# Substitutions in a minibinder against a Xanthomonadaceae DUF4253 protein

The target is a DUF4253 domain-containing protein from Xanthomonadaceae, possibly a single domain of it.

Target sequence: MEVSKSRAALLREIFAQGFRTPDWRHKEPPPVVSAEMFFADNDDNECIAVNLDDHPGVDFFRSKLADIAAKPEVAAVLVNIYDLDPVIYGGWPYAENVHILTSAPEEIVQDWAAELHSDGAAEGWPYGEPRQHPQAVDGQRWWWLSWD

Starting binder sequence: KKLDKEKYAEEFKKALEKEGFSEDEIAEYLKDVEDFLDEVGDLMEKIKSPEEVKDVLKKILDLFIKNAKKFGKDDDVMEAFLNLMVKIAQEVLS

Computed backbone of the complex, before any changes:
């Protein structure tokens, strides 16, 4: 079994932030990392949106989120780290949500969510604000996407 | 289940030798790896039935997380430590 140096680097960042199992009842936010870091050399097709019928695979999410992150109106694209259990089985950390910092109007953000096969976008942070993230400046809002 | 601690310590040592680490560097990391292996061995000895395997694997992951900062200075060392944990998990599942 081969372990990617990109996976090791991702785990080091997660541990530097301090991983705890997310707890919606106690507003315990998970670590957040850039989509670029999460998807670098990531070959785990179940690392995100695992409940989708006809799952499009990890390369789809890597490509679409990179395209969104490259837009001039997008300041950041992050993923939360919900679960490390897959790592013990040779997989990658599991990302539950995508987070987008953008000045784009809601209509456009909902279009991105639809392209990603998400249930839709909502403003804010589902587990409360993580300990570290880029700060929004004038006109920017944090959005989160989920797959239920 | 009984953990072959000497096998896994030797595998970790060889992984770092392949990356060019000195004997002194490796010996320092091996002390921490051997402590990890002792704790994992204790957890594995507690497995009395198949339904306990999932809980033990989760505790092994928790130990890995707890100890990972000791190895986080270098990607090659973290990779070697991660690979060690995954191989142990495969043995527990087998």
């Amino acid at each position: 079994m081969e372990v990617s140096k990109s996976r090791a680097a991702l785990l080091r960042e997660i541990f530097a932030q301090g991983f705890r199992t997310p707890d919606w009842r106690h507003k315990e936010p998970p670590p957040v990392v850039s989509a670029e870091m999460f998807f670098a050399d990531n070959d785990d097709n179940e690392c995100i949106a695992v409940n989708l019928d006809d799952h499009p695979g990890v390369d789809f999410f890597r490509s679409k989120l990179a395209d969104i992150a490259a837009k001039p109106e997008v300041a950041a694209v992050l993923v939360n780290i919900y679960d490390l259990d897959p790592v013990i089985y040779g997989g990658w950390p599991y990302a539950e949500n995508v987070h987008i910092l953008t000045s784009a109007p809601e209509e456009i953000v909902q279009d991105w969510a639809a392209e990603l096969h998400s249930d839709g976008a909502a403003e804010g942070w589902p587990y409360g604000e993580p300990r570290q993230h880029p700060q929004a400046v004038d006109g920017q809002r944090w959005w989160w996407l989920s797959w239920d | 289940k009984k953990l072959d601690k000497e096998k896994y310590a030797e595998e970790f040592k060889k992984a770092l030798e392949k990356e060019g680490f000195s004997e002194d560097e490796i010996a320092e990391y091996l002390k921490d790896v051997e402590d990890f292996l002792d704790e994992v061995g204790d957890l594995m000895e507690k497995i009395k039935s198949p339904e306990e395997v999932k809980d033990v694997l989760k505790k092994i992951l928790d130990l890995f997380i707890k100890n990972a900062k000791k190895f986080g200075k270098d990607d090659d060392v973290m990779e070697a430590f991660l690979n060690l944990m995954v191989k142990i998990a495969q043995e527990v599942l087998s």

All structures here are computed, so every effect on binding is a prediction rather than a measurement.

## p.Leu61Ile + p.Asp74Asn

With p.Leu61Ile + p.Asp74Asn, predicted affinity is far lower than for the starting design, which remains the incumbent. Binder Leu61, in helix 3, originally rests against target Leu84 and Asp85, while loop residue Asp74 only grazes target Arg12. The variant cannot be placed reliably on the target, so its contacts are unknown. Isoleucine branches closer to the backbone and asparagine removes a negative charge near an arginine; either could contribute.

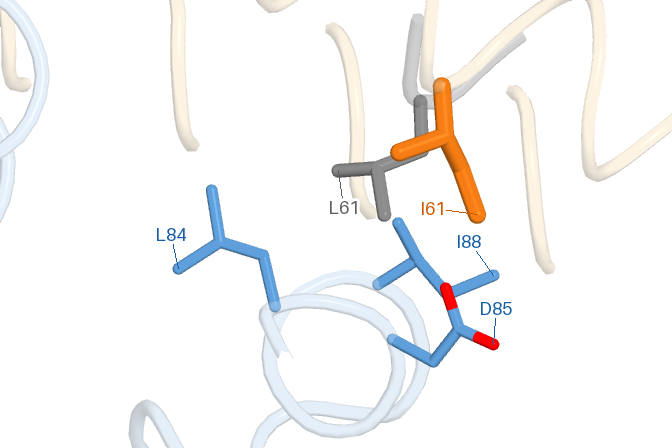
Binder p.Leu61Ile near target Leu84, Asp85 and Ile88, with the old side chain gray, the new one orange and target residues blue. Each close-up shows one of several predicted models, with close polar atoms joined by dashes; the description keeps to bonds found in a majority of the models.

## p.Leu57Gln + p.Leu61Trp + p.Asn83Phe

The variant p.Leu57Gln + p.Leu61Trp + p.Asn83Phe is far inferior by the score and is discarded. In the incumbent, Leu57 of helix 3 covers target Ile88 and Tyr89, Leu61 meets target Leu84 and Asp85, and Asn83 of helix 4 touches target Val3. No dependable binding mode emerges after the substitutions. A polar amide may suit the hydrophobic site at 57 poorly, and the two aromatic rings may crowd their neighbors.

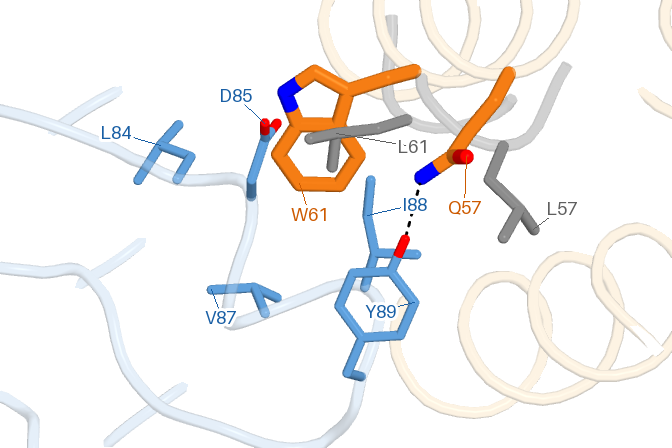
Binder p.Leu61Trp and p.Leu57Gln with target Leu84, Asp85, Val87, Ile88 and Tyr89.

## p.Leu57Met + p.Lys58Ala

Predicted affinity is lower for p.Leu57Met + p.Lys58Ala, and the incumbent stands. Binder Met57 keeps the leucine's contacts with target Ile88 and Tyr89. Beside it, Ala58 gives up the lysine's salt bridge to target Asp85 and finds no stable partner. Leaving that carboxylate unpaired is a plausible cost, although the greater flexibility of methionine may also count.

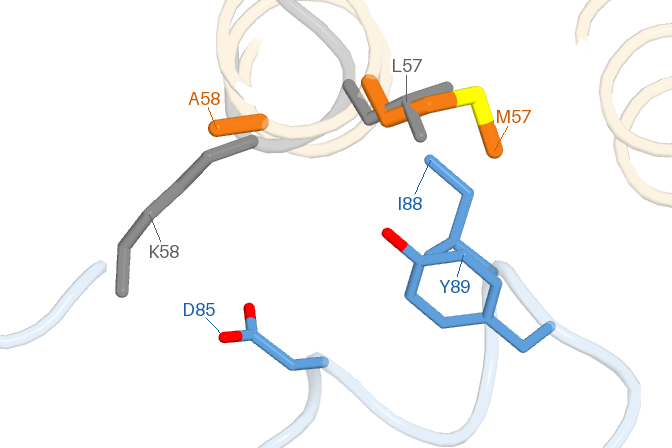
Binder p.Leu57Met and p.Lys58Ala beside target Asp85, Ile88 and Tyr89.

## p.Lys73Arg + p.Met78Gly + p.Ala89Ser

Combining p.Lys73Arg + p.Met78Gly + p.Ala89Ser gives far lower predicted affinity, and none is retained. Binder Met78, in helix 4, normally spans target Ala8, Arg12 and Phe15. Binder Ala89 sits against target Ile88, and Lys73 in the loop has only marginal contact with target Arg12. The variant's placement is uncertain. Glycine at 78 is the likeliest liability because it removes a well-engaged side chain and tends to destabilize helices, but it is not tested alone.

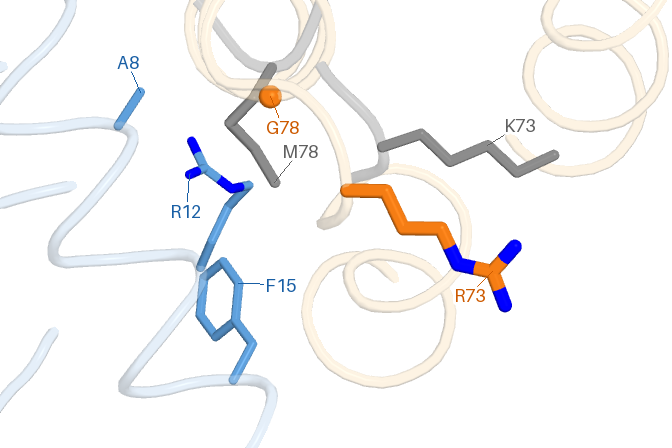
Binder p.Met78Gly and p.Lys73Arg near target Ala8, Arg12 and Phe15.

## p.Leu61Lys + p.Leu93Met

By the score, p.Leu61Lys + p.Leu93Met is inferior, so the starting design stays. Binder Lys61 trades contact with target Leu84 for Ile88 and forms a salt bridge to target Asp85, while Lys58 loses its own bridge to that residue. Met93, at the end of helix 4, meets target Tyr89 as the leucine did.

Elsewhere, binder Glu79 gains a hydrogen bond to target Ser4 and a salt bridge to target Lys5, but binder Leu82 and Asn83 release target Val3. The new polar contacts may not repay the lost packing.

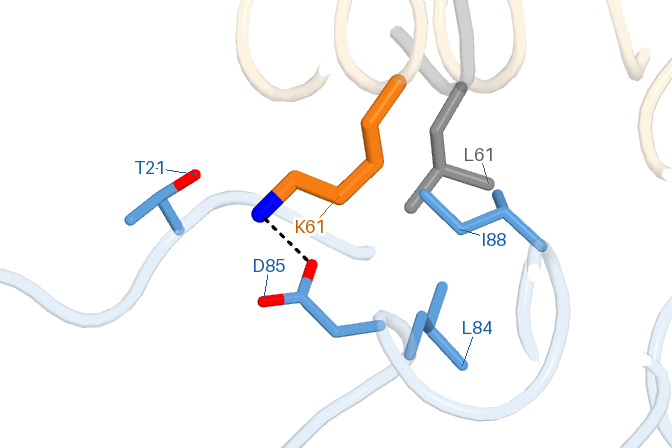
Binder p.Leu61Lys among target Thr21, Leu84, Asp85 and Ile88.

## p.Ile65Val + p.Lys69Pro

Predicted affinity is higher with p.Ile65Val + p.Lys69Pro, and this variant becomes the incumbent. Both sites lie in helix 3. The smaller Val65 keeps contact with target Phe15 but no longer reaches target Leu84. Neither lysine nor proline at 69 engages the target consistently in this comparison, while binder Asp62 newly meets target Pro22. A small repositioning of the helix is possible, but the contacts do not clearly explain the gain.

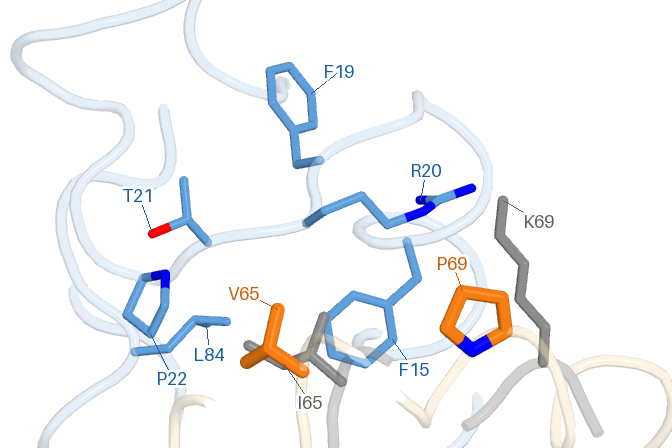
Binder p.Ile65Val and p.Lys69Pro with target Phe15, Phe19, Arg20, Thr21, Pro22 and Leu84.

## p.Leu57Val + p.Lys58Arg + p.Gln90Asn

For p.Leu57Val + p.Lys58Arg + p.Gln90Asn, predicted affinity is much lower, and the incumbent is unchanged. Binder Val57 still touches target Ile88 but loses Tyr89. Arg58 preserves the salt bridge to target Asp85, and binder position 90 in helix 4 merely shifts a faint contact from target Met1 to Ile88. Shorter reach at 57 may matter, as may the weaker helix-forming tendencies of valine and asparagine. Keeping the salt bridge is evidently not enough.

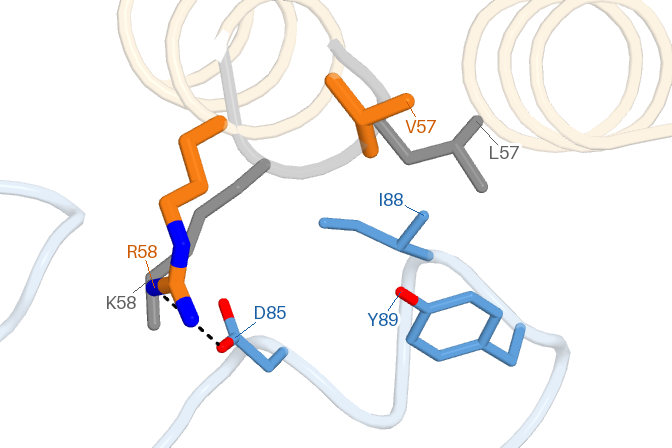
Binder p.Lys58Arg and p.Leu57Val next to target Asp85, Ile88 and Tyr89.

## p.Ile60Leu + p.Gly72Ile + p.Val86Ile

The combination p.Ile60Leu + p.Gly72Ile + p.Val86Ile is superior by the score and replaces the incumbent. In the binder loop, Ile72 keeps the glycine's backbone hydrogen bond to target Arg12 and adds packing against that residue, whose long aliphatic stem can suit a hydrophobic partner. Leu60 in helix 3 preserves contact with target Ile88. In helix 4, Ile86 exchanges the valine's packing on target Gly90 for light contacts with target Val3, Arg7, Val87 and Gly90.

Binder Met78 also gains target Leu11, while Leu61 loses a contact with target Ile88. The added packing at 72 and 78 could explain the improvement, though no substitution is isolated.

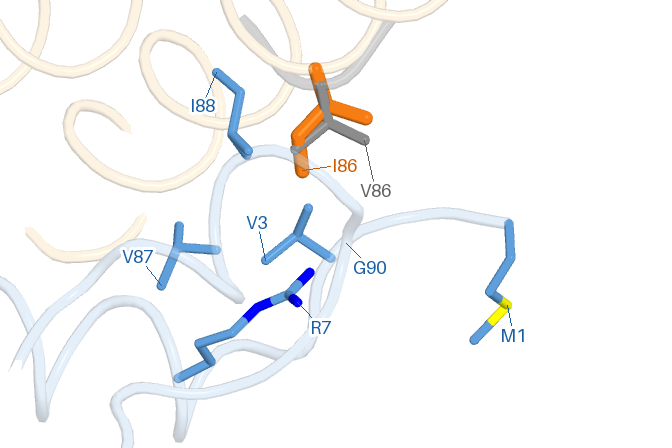
Binder p.Val86Ile amid target Met1, Val3, Arg7, Val87, Ile88 and Gly90.

## p.Val65Asp + p.Ile72Phe

With p.Val65Asp + p.Ile72Phe, the variant is markedly inferior by the score and is dropped. In the incumbent, Val65 nestles against target Phe15, Arg20, Thr21 and Pro22; aspartate only skims Phe15. Binder Phe72 retains the backbone hydrogen bond to target Arg12 but not the packing. Binder Leu60, Asp62 and Pro69 also lose contacts with target Ile88, Pro22 and Arg20, respectively. A carboxylate is probably costly to bury beside an aromatic ring, and a flat phenyl group may fit position 72 less well than isoleucine.

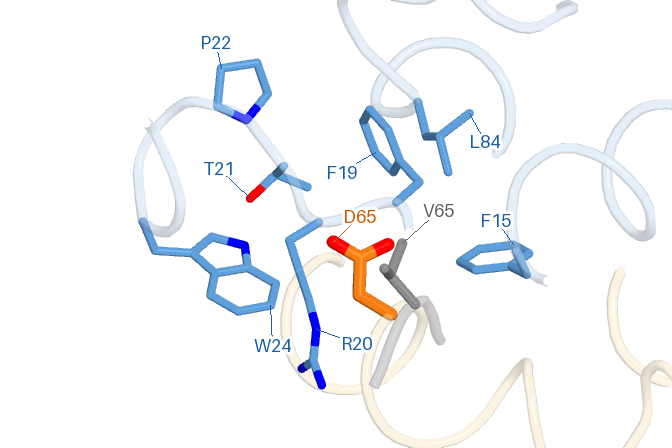
Binder p.Val65Asp facing target Phe15, Phe19, Arg20, Thr21, Pro22, Trp24 and Leu84.

## p.Glu11Ala + p.Leu61Lys + p.Ala68Gly

The variant p.Glu11Ala + p.Leu61Lys + p.Ala68Gly has higher predicted affinity and is carried forward as the incumbent. Binder position 11, in helix 1, has no persistent target contact before or after. Lys61 leaves target Pro22 and Leu84, lies along target Asp85, Ile88 and Tyr89, and takes over the Asp85 salt bridge from Lys58. Gly68 in helix 3 largely gives up the alanine's contact with target Phe15.

Binder Val65 loses target Phe15 and Pro69 loses target Arg20, but Phe64 gains target Leu84, Val87 and Ile88. The smaller residue at 68 may let helix 3 settle so that Phe64 fills this hydrophobic patch. Because p.Leu61Lys also appears in an earlier, inferior variant, any benefit from it seems to depend on the accompanying residues.

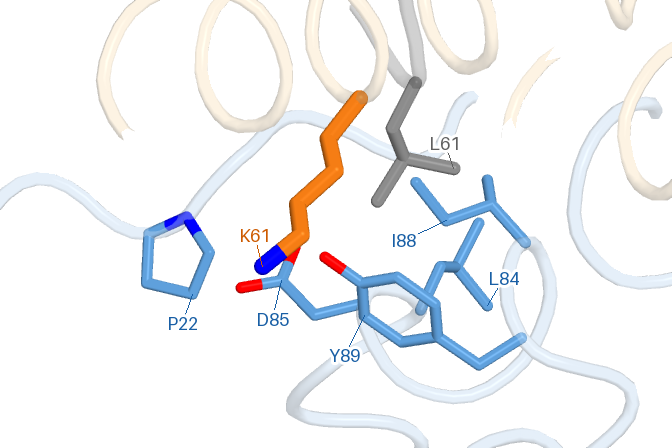
Binder p.Leu61Lys with target Pro22, Leu84, Asp85, Ile88 and Tyr89.

## p.Lys73Gln + p.Glu79Gln + p.Asn83Glu

Predicted affinity is essentially unchanged by p.Lys73Gln + p.Glu79Gln + p.Asn83Glu, and the incumbent is kept. Binder Gln73 maintains a backbone hydrogen bond to target Arg12, which needs no particular side chain. In helix 4, Gln79 still touches target Lys5 but loses the salt bridge and the contact with target Val3. Glu83 forfeits both the asparagine's packing on Val3 and its hydrogen bond to that residue's backbone.

These interactions appear dispensable, or are offset by gains such as a hydrogen bond from binder Asp62 to target Thr21.

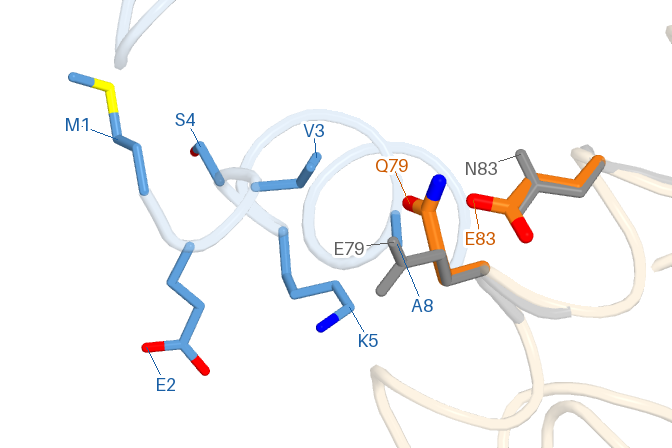
Binder p.Glu79Gln and p.Asn83Glu beside target Met1 through Lys5 and Ala8.

## p.Ile72Pro + p.Asn83Arg

Introducing p.Ile72Pro + p.Asn83Arg yields far lower predicted affinity, so neither is adopted. The incumbent's Ile72 now contacts target Arg12, Phe15 and Ala16 in addition to making its backbone hydrogen bond, and Asn83 engages target Val3. The variant has no trustworthy bound structure. Proline may distort the loop that holds Arg12. Since position 83 tolerates glutamate, any harm there would more likely come from arginine's bulk or charge than from losing the asparagine.

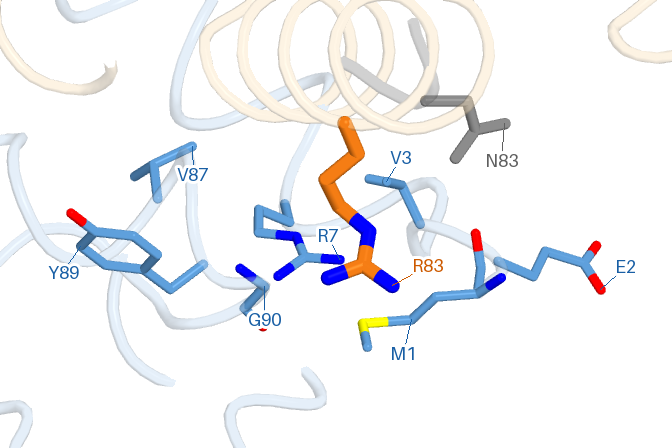
Binder p.Asn83Arg, overlaid on the incumbent's pose, near target Met1, Glu2, Val3, Arg7, Val87, Tyr89 and Gly90.

## p.Pro69Thr + p.Glu79Arg

By the score, p.Pro69Thr + p.Glu79Arg is comparable to the incumbent and does not displace it. Binder Thr69 touches target Phe15, as the proline now does. Arg79 swaps the salt bridge with target Lys5 for one with target Glu2, hydrogen-bonds to the backbone of target Val3 and packs against target Val3, Lys5 and Ala8. Meanwhile, binder Ile72 loses packing with target Arg12 and Phe15. The target's N-terminal segment offers both charges, which may explain why the reversal is tolerated.

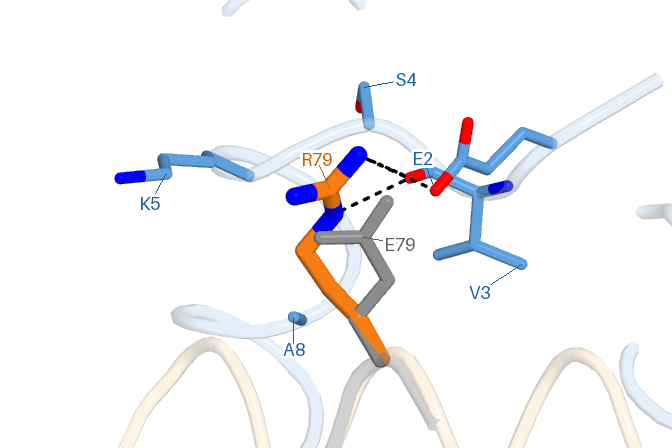
Binder p.Glu79Arg alongside target Glu2, Val3, Ser4, Lys5 and Ala8.

## p.Pro69Lys + p.Asp76Ala

The pair p.Pro69Lys + p.Asp76Ala leaves predicted affinity about level, and the incumbent remains. The restored binder Lys69 also contacts target Phe15, suggesting that proline is not essential in this background. Ala76 in helix 4 abandons the aspartate's salt bridge to target Lys5, while binder Lys61, Phe64 and Leu82 make small changes in packing. That salt bridge probably contributes little, as is common for pairs exposed to water.

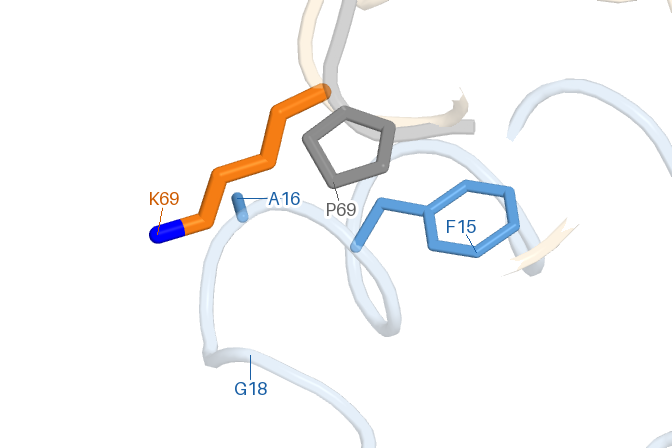
Binder p.Pro69Lys near target Phe15, Ala16 and Gly18.

## p.Gly68Leu + p.Asp74Glu + p.Ile86Ser

The variant p.Gly68Leu + p.Asp74Glu + p.Ile86Ser is far inferior by the score and is set aside. The incumbent's Ile86 packs against target Met1, Ile88 and Gly90, whereas serine only brushes Ile88. Binder Glu74, like the aspartate, scarcely reaches target Arg12. Leu68 gains firm contact with target Phe15, but binder Phe64 loses target Phe15 and Leu84, and Ile72 loses target Ala16. A new contact between binder Ala89 and target Tyr89 does not compensate. Leucine may wedge helix 3 away from the target while serine leaves a hydrophobic site underfilled.

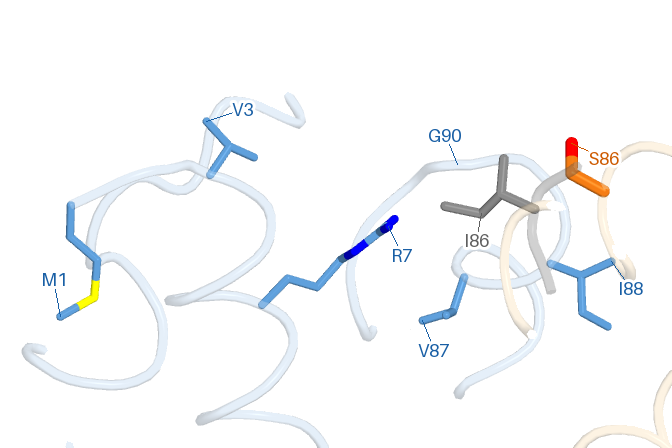
Binder p.Ile86Ser among target Met1, Val3, Arg7, Val87, Ile88 and Gly90.

## Final design

The best design carries p.Glu11Ala + p.Ile60Leu + p.Leu61Lys + p.Ile65Val + p.Ala68Gly + p.Lys69Pro + p.Gly72Ile + p.Val86Ile. Its predicted affinity is far higher than that of the starting design, and its interface is modeled with confidence.

Final binder sequence: KKLDKEKYAEAFKKALEKEGFSEDEIAEYLKDVEDFLDEVGDLMEKIKSPEEVKDVLKKLKDLFVKNGPKFIKDDDVMEAFLNLMIKIAQEVLS

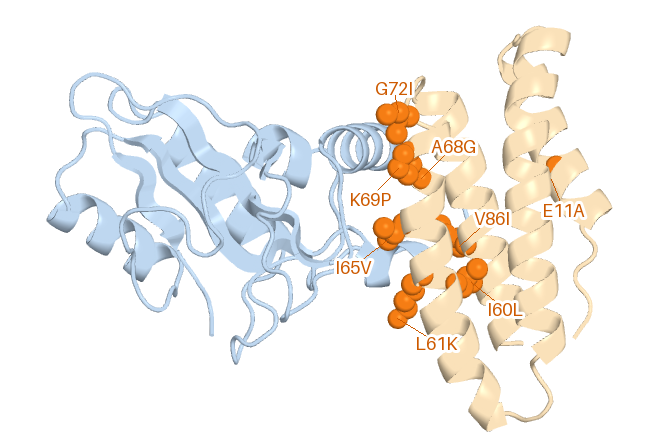
The final complex, with the target pale blue, the binder pale orange and side chains that differ from the start as orange spheres.

## What the target favors

Because every variant combines substitutions, preferences at single positions are inferences. The predictions favor hydrophobic coverage of two target helices by binder helices 3 and 4. Binder Phe64 links the two, reaching target Leu11 and Phe15 on one and Leu84, Val87 and Ile88 on the other. Binder Met78 and Leu82 cover the face around target Ala8 and Leu11, while Leu57, Met85, Ile86, Ala89 and Leu93 surround target Ile88, Tyr89 and Gly90. Medium-sized aliphatic residues are favored at binder positions 57, 72 and 86, with valine at 65 and a small residue at 68.

The favored designs also give two charged target residues partners. Target Asp85 pairs with a binder lysine at 58 or, in the final design, 61. Target Arg12 is held by binder Asp75 and the backbone of positions 72 and 73. Binder positions 69, 76 and 79 appear permissive, so added salt bridges near the target's N-terminus offer little predicted gain.

The predictions disfavor variants that shorten or add polarity to the hydrophobic contacts at binder positions 57, 78 and 86, or that place aspartate at 65. The same holds for variants with leucine at 68, isoleucine or tryptophan at 61, proline or phenylalanine at 72, or phenylalanine or arginine at 83.